The target is bacterial TsaE, a protein involved in making the threonylcarbamoyladenosine modification of tRNA. The site is a strand with its adjoining loop and the helical segments nearby, offering a mix of backbone groups, hydrophobic side chains and charged residues, mostly glutamates.

Target sequence: MHLQLHTTSPEETEAYGARLARVLQPRTIVGLVGDLGAGKTCFVRGLATGLGIAPDEVHSPTFTLIAEYPGGRLPLYHIDLYRLEGAAIEELGLEEYLFGAGVSAIEWFRFLPSELMPEYMLVTIAFGAGDDERVLTFSARGERYEHILRALMSSRSSEET

Starting design, an 87-residue minibinder: MTRERNERRFEAALRLVRRLADREDPDAEWEVTVTRTPVPSIPQVRLELPERSPDRVEVRLYVEDRDADGRPVYYLYTFIARKIGRR

Modelled complex:
């Protein structure tokens, strides 16, 4: 199941991260795919906002591989696999995060072995036509994540219950 | 709980630096040195991979522990693999 959206600013990209976060459940995996500068960290900042975590706490430090943000509705685990380039993934102890109670936001997701995660949400962020334009593609893998994606689409209609 | 988690994370970081060194040069012999440095606090960072070179691989692990009075203390574990020869 896929949903494709267009954004015209970093603020709009962040807002979609926040909207997704408001419908996330415990033990959620959000994979992020996109080139450097595409907006992956901007989207993670949005996730943090939607979880009630101060977005200015979310950085993309040069060397950080794993960061933990425990203070929101759900804990946020920000994992960036870029510097590993696919090596030694099994030595990270990712099971602690993937099977934990929080949201795992994983940049450079394509480096993860598929056997670690049969179900996930993938967010692909691509450059659009203009400098600030992005194309966000949400891809749900597994029934649980298809449900989450449908809930995201319903929250766009501004229906409150 | 905290002690067991810290031990698990320490062993994982040690395995990680060895695996990254073997990837860098599988024909080399690597020696791993581990240094524990007290730090005044830690950010929300747990694990870092600094720039590596052909003869040096580094992993950094930040941990929270407790002193004798039960107060939090913070350490940086630095795992450095250095090339010492060829197999």

The binder's second strand and the loop before it run along target residues F63 to Y69, while its first helix faces the stretch from L84 to Y97. Each mutant is made from the current lead, the best design so far, and compared with it. Structures and effects on binding all come from a prediction model, so they are plausible estimates rather than measurements.

The first mutant is Q44A, in the binder's loop. Q44 hydrogen-bonds to target E57, rests against E68 and Y69, and pairs its backbone with that of E68. Predicted affinity is higher, and the mutant becomes the current lead. Alanine keeps the backbone pairing and the contact with Y69, so the bond to E57 appears dispensable. The contacts do not explain why the swap helps.

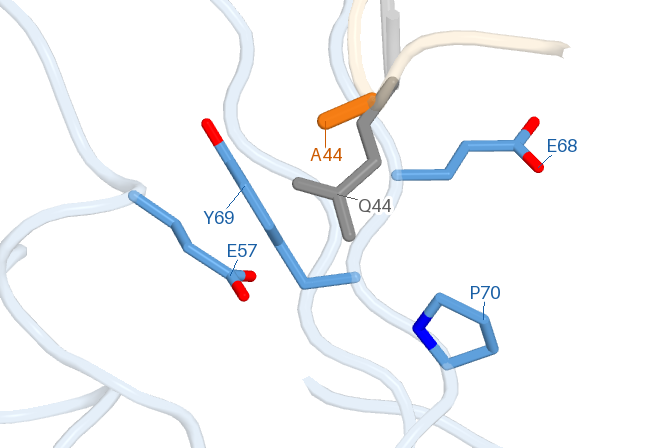
Q44A beside target E57, E68, Y69 and P70, with the old side chain gray, the new one orange and target residues blue. Throughout, dashed lines are the polar contacts of just the one model drawn; the description keeps to bonds found in a majority of the models.

R9S changes an arginine in the binder's first helix that forms salt bridges with target E68 and E96 and a hydrogen bond with Y97. The mutant is predicted to bind more weakly and is dropped. The model cannot place it reliably on the target. Serine is short and uncharged, so it probably can neither reach the glutamates nor offset their charge.

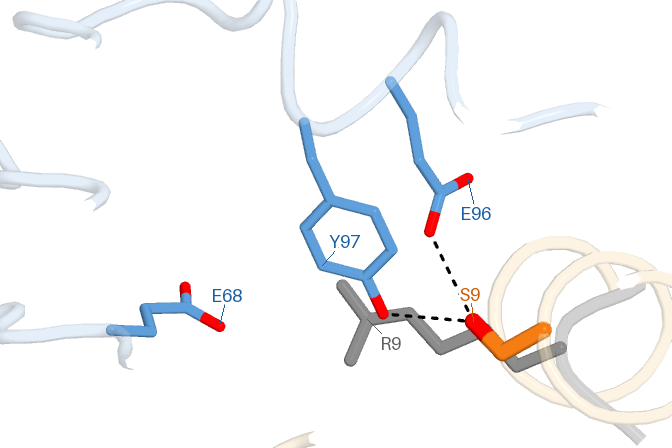
R9S with target E68, E96 and Y97.

R9Y puts an aromatic ring in place of the same arginine, the partner of target E68, E96 and Y97. Predicted affinity is lower, so R9 stays. Tyrosine hydrogen-bonds to E68 and Y97 and lies against Y97. Elsewhere, binder R8 picks up a salt bridge to E96, while binder L16 and R46 lose their packing against E91 and E68, respectively. Both swaps at position 9 suggest that this acidic patch prefers a positive charge to a neutral hydroxyl.

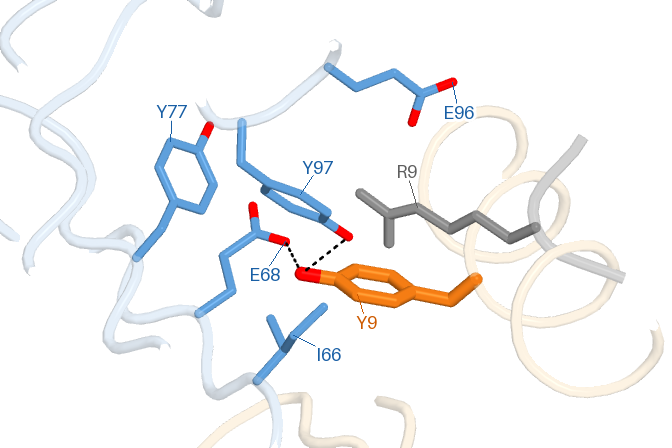
R9Y among target I66, E68, Y77, E96 and Y97.

A44Y returns to the binder's loop, where alanine touches target Y69 and pairs with the backbone of E68. Predicted affinity is essentially unchanged, and the current lead keeps A44. Tyrosine preserves the pairing and spreads over E57, Y69 and P70. Since a small and a large side chain fare alike, extra contact here seems to be worth little.

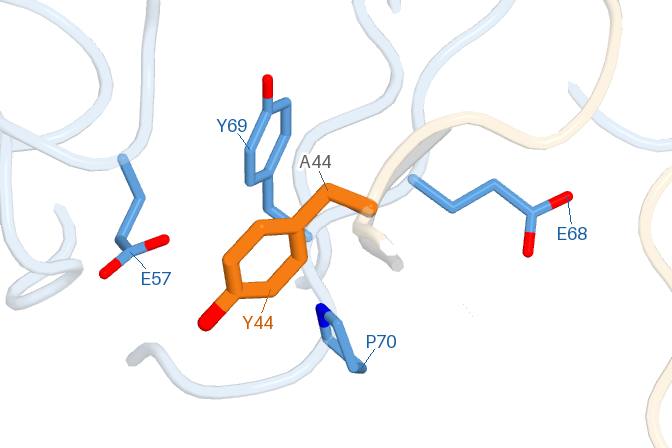
A44Y next to target E57, E68, Y69 and P70.

L49A shortens a leucine in the binder's second strand. Its side chain sits against target L65 and L84, and its backbone hydrogen-bonds to F63 and R83. This mutant is predicted to bind far worse and is discarded. No dependable model of the complex emerges. Alanine could in principle make the same backbone bonds, so the likely cause is the loss of leucine's hydrophobic bulk.

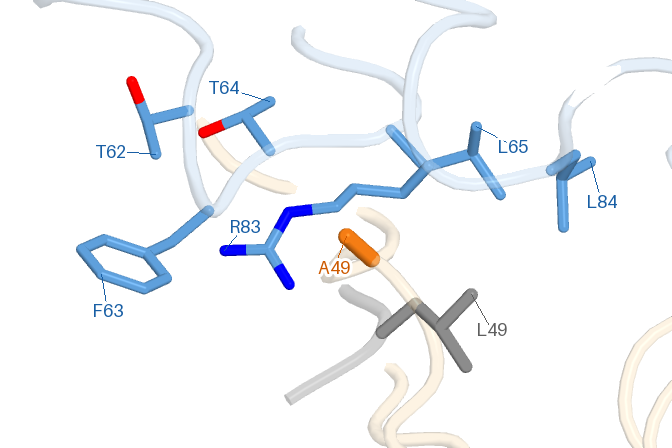
L49A with target F63, L65, R83 and L84.

R46W lies earlier in the same strand, where arginine rests on target E68, forms a salt bridge with it, and pairs backbones with I66. Predicted affinity is much lower, and R46 is retained. The mutant's position on the target is uncertain. Tryptophan removes a charge next to a glutamate and adds a broad, rigid ring, and either change could be responsible.

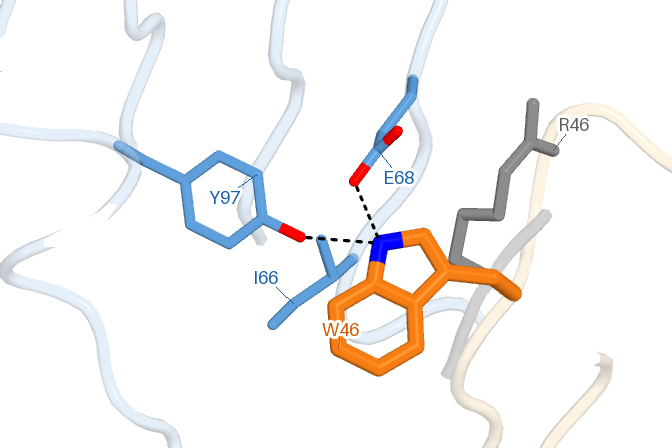
R46W near target I66, E68 and Y97.

P50I replaces a proline in the binder's strand whose contact is a backbone hydrogen bond to target R83. The mutant is predicted to bind more tightly and takes over as the current lead. Isoleucine keeps that bond and also settles against target F63. The added hydrophobic contact is a plausible reason, and a beta-branched residue generally suits a strand better than proline does.

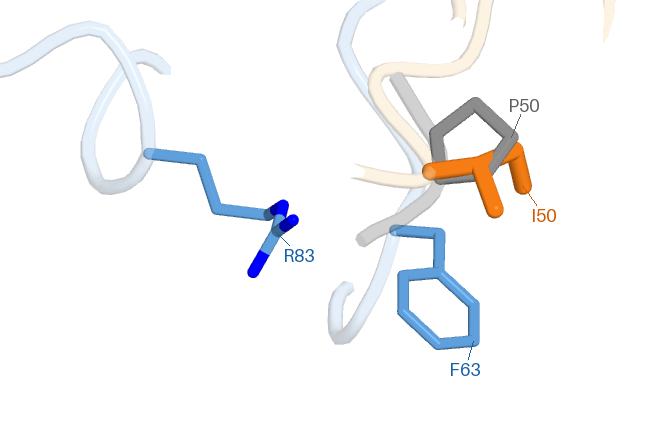
P50I beside target F63 and R83.

The next mutant combines L16I in the helix with R46Q in the strand. Binder L16 touches target E91 and L92, while R46 has its salt bridge and packing with E68 and its backbone bond to I66. The pair is predicted to bind worse, and neither swap is kept. I16 touches the same residues as leucine, and Q46 keeps everything but the salt bridge. Binder R5 gains a bridge to E68, while R9 loses its bridge to E96. The missing charge or the altered branching could be the cause, and this mutant cannot separate them.

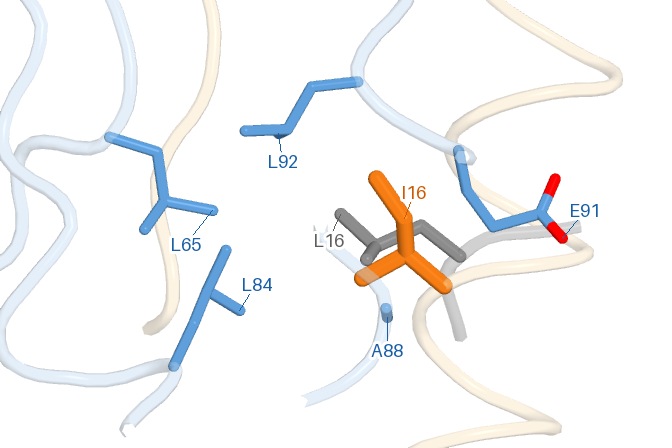
L16I among target L65, L84, A88, E91 and L92.

V45M lengthens a binder loop residue that only grazes target T64, I66 and A67. It is predicted to bind about as well as the current lead, which keeps V45. Methionine makes firmer contact with T64. Any benefit from touching this small polar residue may be offset by the cost of ordering a flexible side chain.

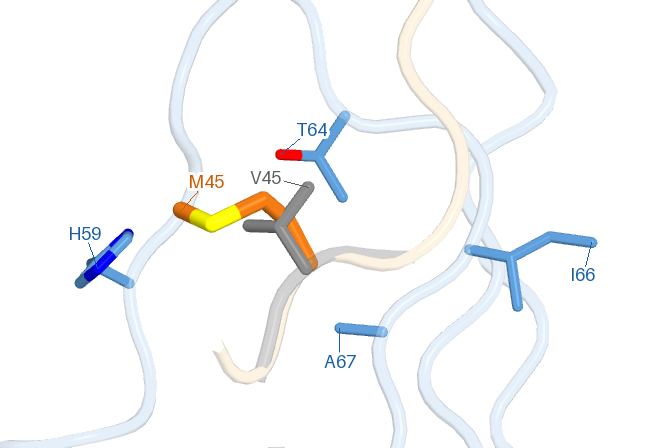
V45M with target H59, T64, I66 and A67.

R52Y alters a binder strand residue that hydrogen-bonds to the target backbone at R83 and L84. Predicted affinity hardly moves, and the swap is not carried forward. Tyrosine gives up those bonds and just brushes R83, which suggests that they contribute little overall, perhaps because water can satisfy the same groups.

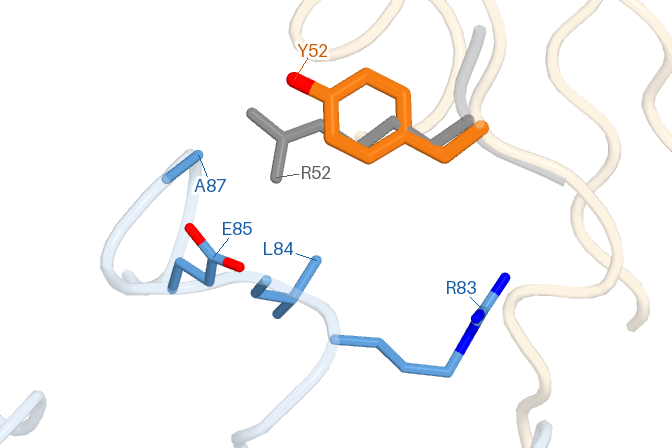
R52Y near target R83, L84, E85 and A87.

V45Q and L47F come together. Binder V45 lightly touches target T64, I66 and A67, while L47 meets L65 and I66 through both backbone pairing and side-chain packing. Predicted affinity is lower, leaving the current lead as it is. Q45 rests on T64, F47 keeps leucine's contacts and reaches target L92, and binder R5 comes against E96. These added contacts do not explain the result. The ring may crowd the interface, or glutamine may suit the loop poorly, but neither swap is tested alone.

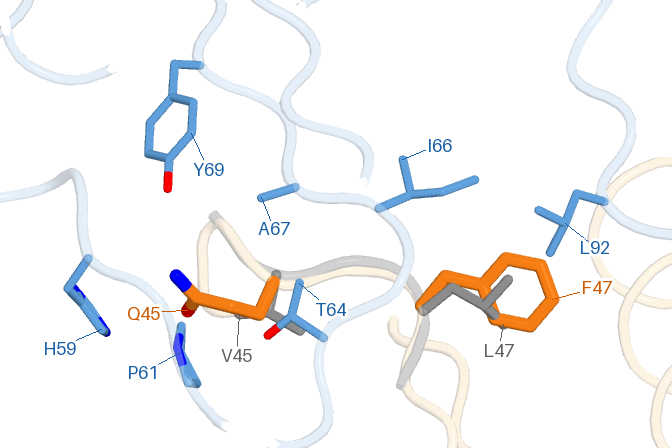
L47F and V45Q with target T64, I66, A67, Y69 and L92.

L16H puts a polar ring where the binder's helix presses a leucine against target E91 and L92. The mutant is predicted to bind far more weakly and is set aside. The model finds no convincing placement for it. Histidine is probably a poor partner for L92 and the nonpolar stem of E91, since burying its nitrogens without hydrogen bonds is costly.

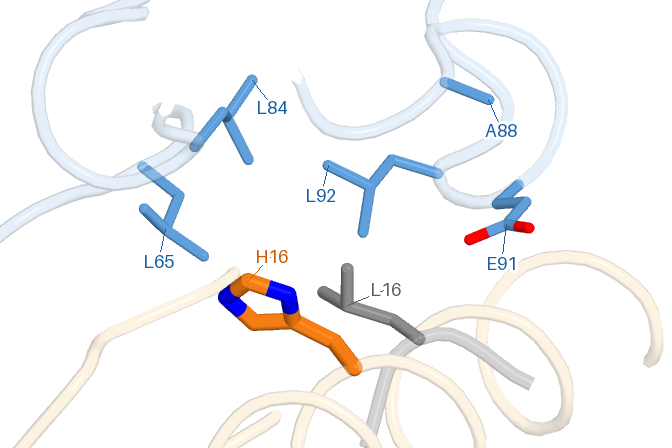
L16H among target L65, L84, A88, E91 and L92.

E48F and L49F place neighbouring phenylalanines in the binder's strand. E48 lies against target F63, and in the current lead L49 touches L65 and R83, with backbone bonds to F63 and R83. Predicted affinity is far lower, and both swaps are dropped. F48 contacts T64 instead of F63, F49 keeps L65 and the F63 pairing but loses R83, and binder I50 comes off F63. The rings seem to disturb how this end of the strand sits, though the share of each is unknown.

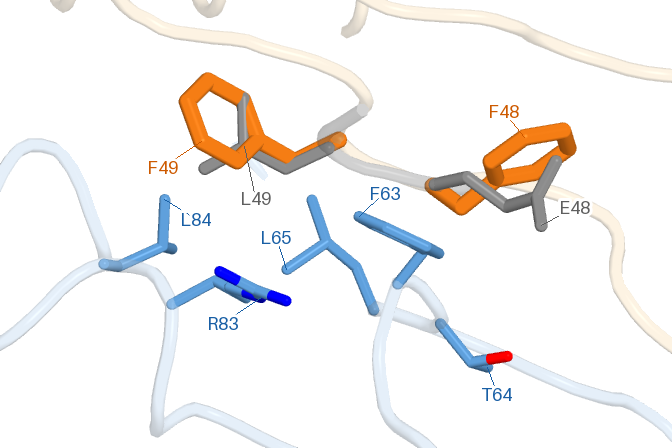
L49F and E48F beside target F63, T64, L65, R83 and L84.

E4A and R23L are both in the binder's first helix. E4 has no consistent contact with the target, and R23 rests on target A87. This mutant is predicted to bind better and becomes the current lead, carrying both swaps. A4 also lacks a steady partner and L23 only skims A87 and A88, but the helix's arginines rearrange. R5 gains a salt bridge to target E68, R8 gains one to E96, and R15 hydrogen-bonds to the backbone of E91. Meanwhile R9 lets go of E96 and Y97, and R19 loses its bridge to E91. Removing E4 may free nearby arginines for the target, or leucine may better suit its alanine neighbours, but neither swap can be credited alone.

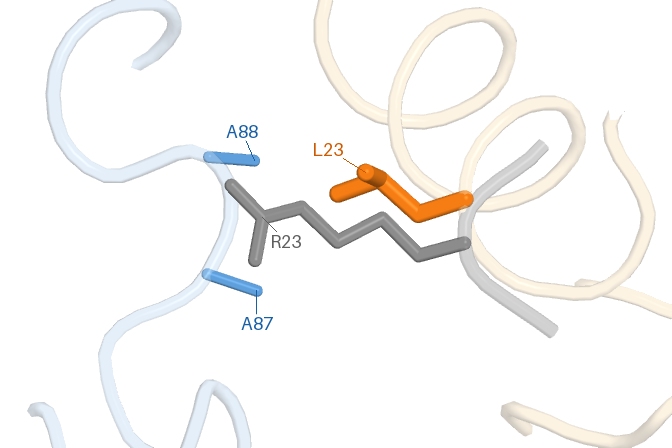
R23L next to target A87 and A88.

R5K is paired with L16I in the same helix. Binder R5 now forms salt bridges with target E68 and E96, lies against E96 and hydrogen-bonds to Y97, while L16 touches E91 and L92. The combination is predicted to bind more weakly and is not adopted. K5 holds no lasting contact, and I16 shifts to target L94. Binder R15 loses its hold on E91, although R19 gains contact with L92 and R52 bonds to the backbone of R83 and E85. Lysine may lack the hydrogen-bonding geometry needed here. However, both mutants containing L16I fall behind, so isoleucine's branching is also a suspect.

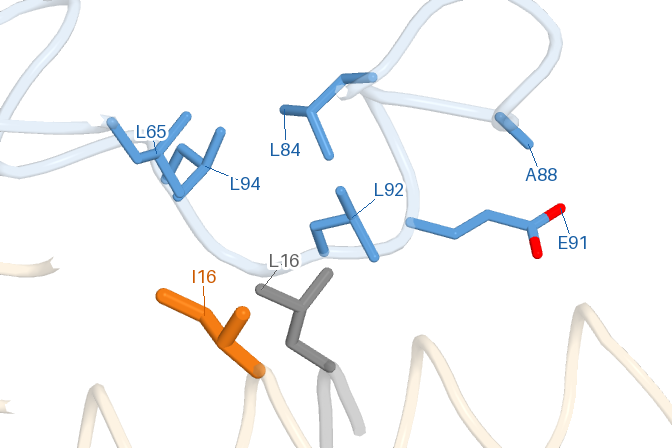
L16I with target L65, L84, A88, E91, L92 and L94.

L49H changes the binder leucine that sits against target L65 and R83 and makes backbone bonds to F63 and R83. It is predicted to bind much worse, so L49 remains. Histidine keeps the F63 pairing and the L65 contact but loses R83. Binder R15 loses its packing and salt bridge with E91, R9 replaces R8 at E96, and A44 and V45 gain contacts with E68 and T64, respectively. Taken with the alanine and phenylalanine mutants, this suggests that the position needs leucine's shape as well as its hydrophobicity.

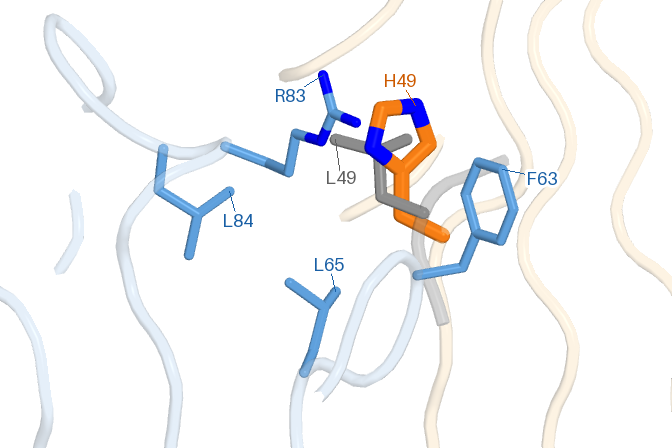
L49H beside target F63, L65, R83 and L84.

The best design overall carries E4A, R23L, Q44A and P50I. It is predicted to bind far more tightly than the starting design, and its interface is modelled with confidence.

Final sequence: MTRARNERRFEAALRLVRRLADLEDPDAEWEVTVTRTPVPSIPAVRLELIERSPDRVEVRLYVEDRDADGRPVYYLYTFIARKIGRR

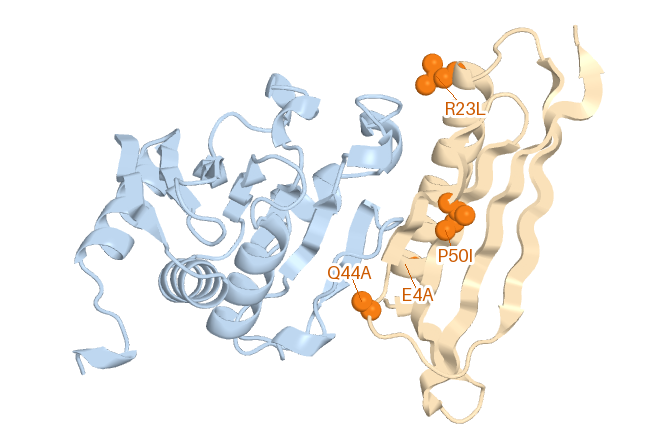
The whole final complex, with the target pale blue, the binder pale orange and the side chains that differ from the start as orange spheres.

Against this target, the predictions favor a binder that pairs its backbone with target F63, L65, I66 and E68 and supports that pairing with aliphatic side chains. On the binder, they favor leucine at 49 against target L65 and R83, isoleucine over proline at 50 against F63, and leucine at 16 against E91 and L92. Leucine also appears to suit position 47, though that evidence comes from a double swap.

The predictions also favor arginines facing the target's glutamates, with binder R5, R8 and R9 around E68 and E96, and R15 at E91. Of these, only R9 is tested alone. Arginine is preferred at 46 too, although in the final model it rests on target A67 without its earlier salt bridge. Other binder positions are more forgiving: 44 takes alanine or tyrosine, 45 valine or methionine, and 52 arginine or tyrosine. The changes to avoid, by these predictions, are histidine at 16, a small or ring-shaped side chain at 49, and neutral replacements for the arginines at 9 and 46.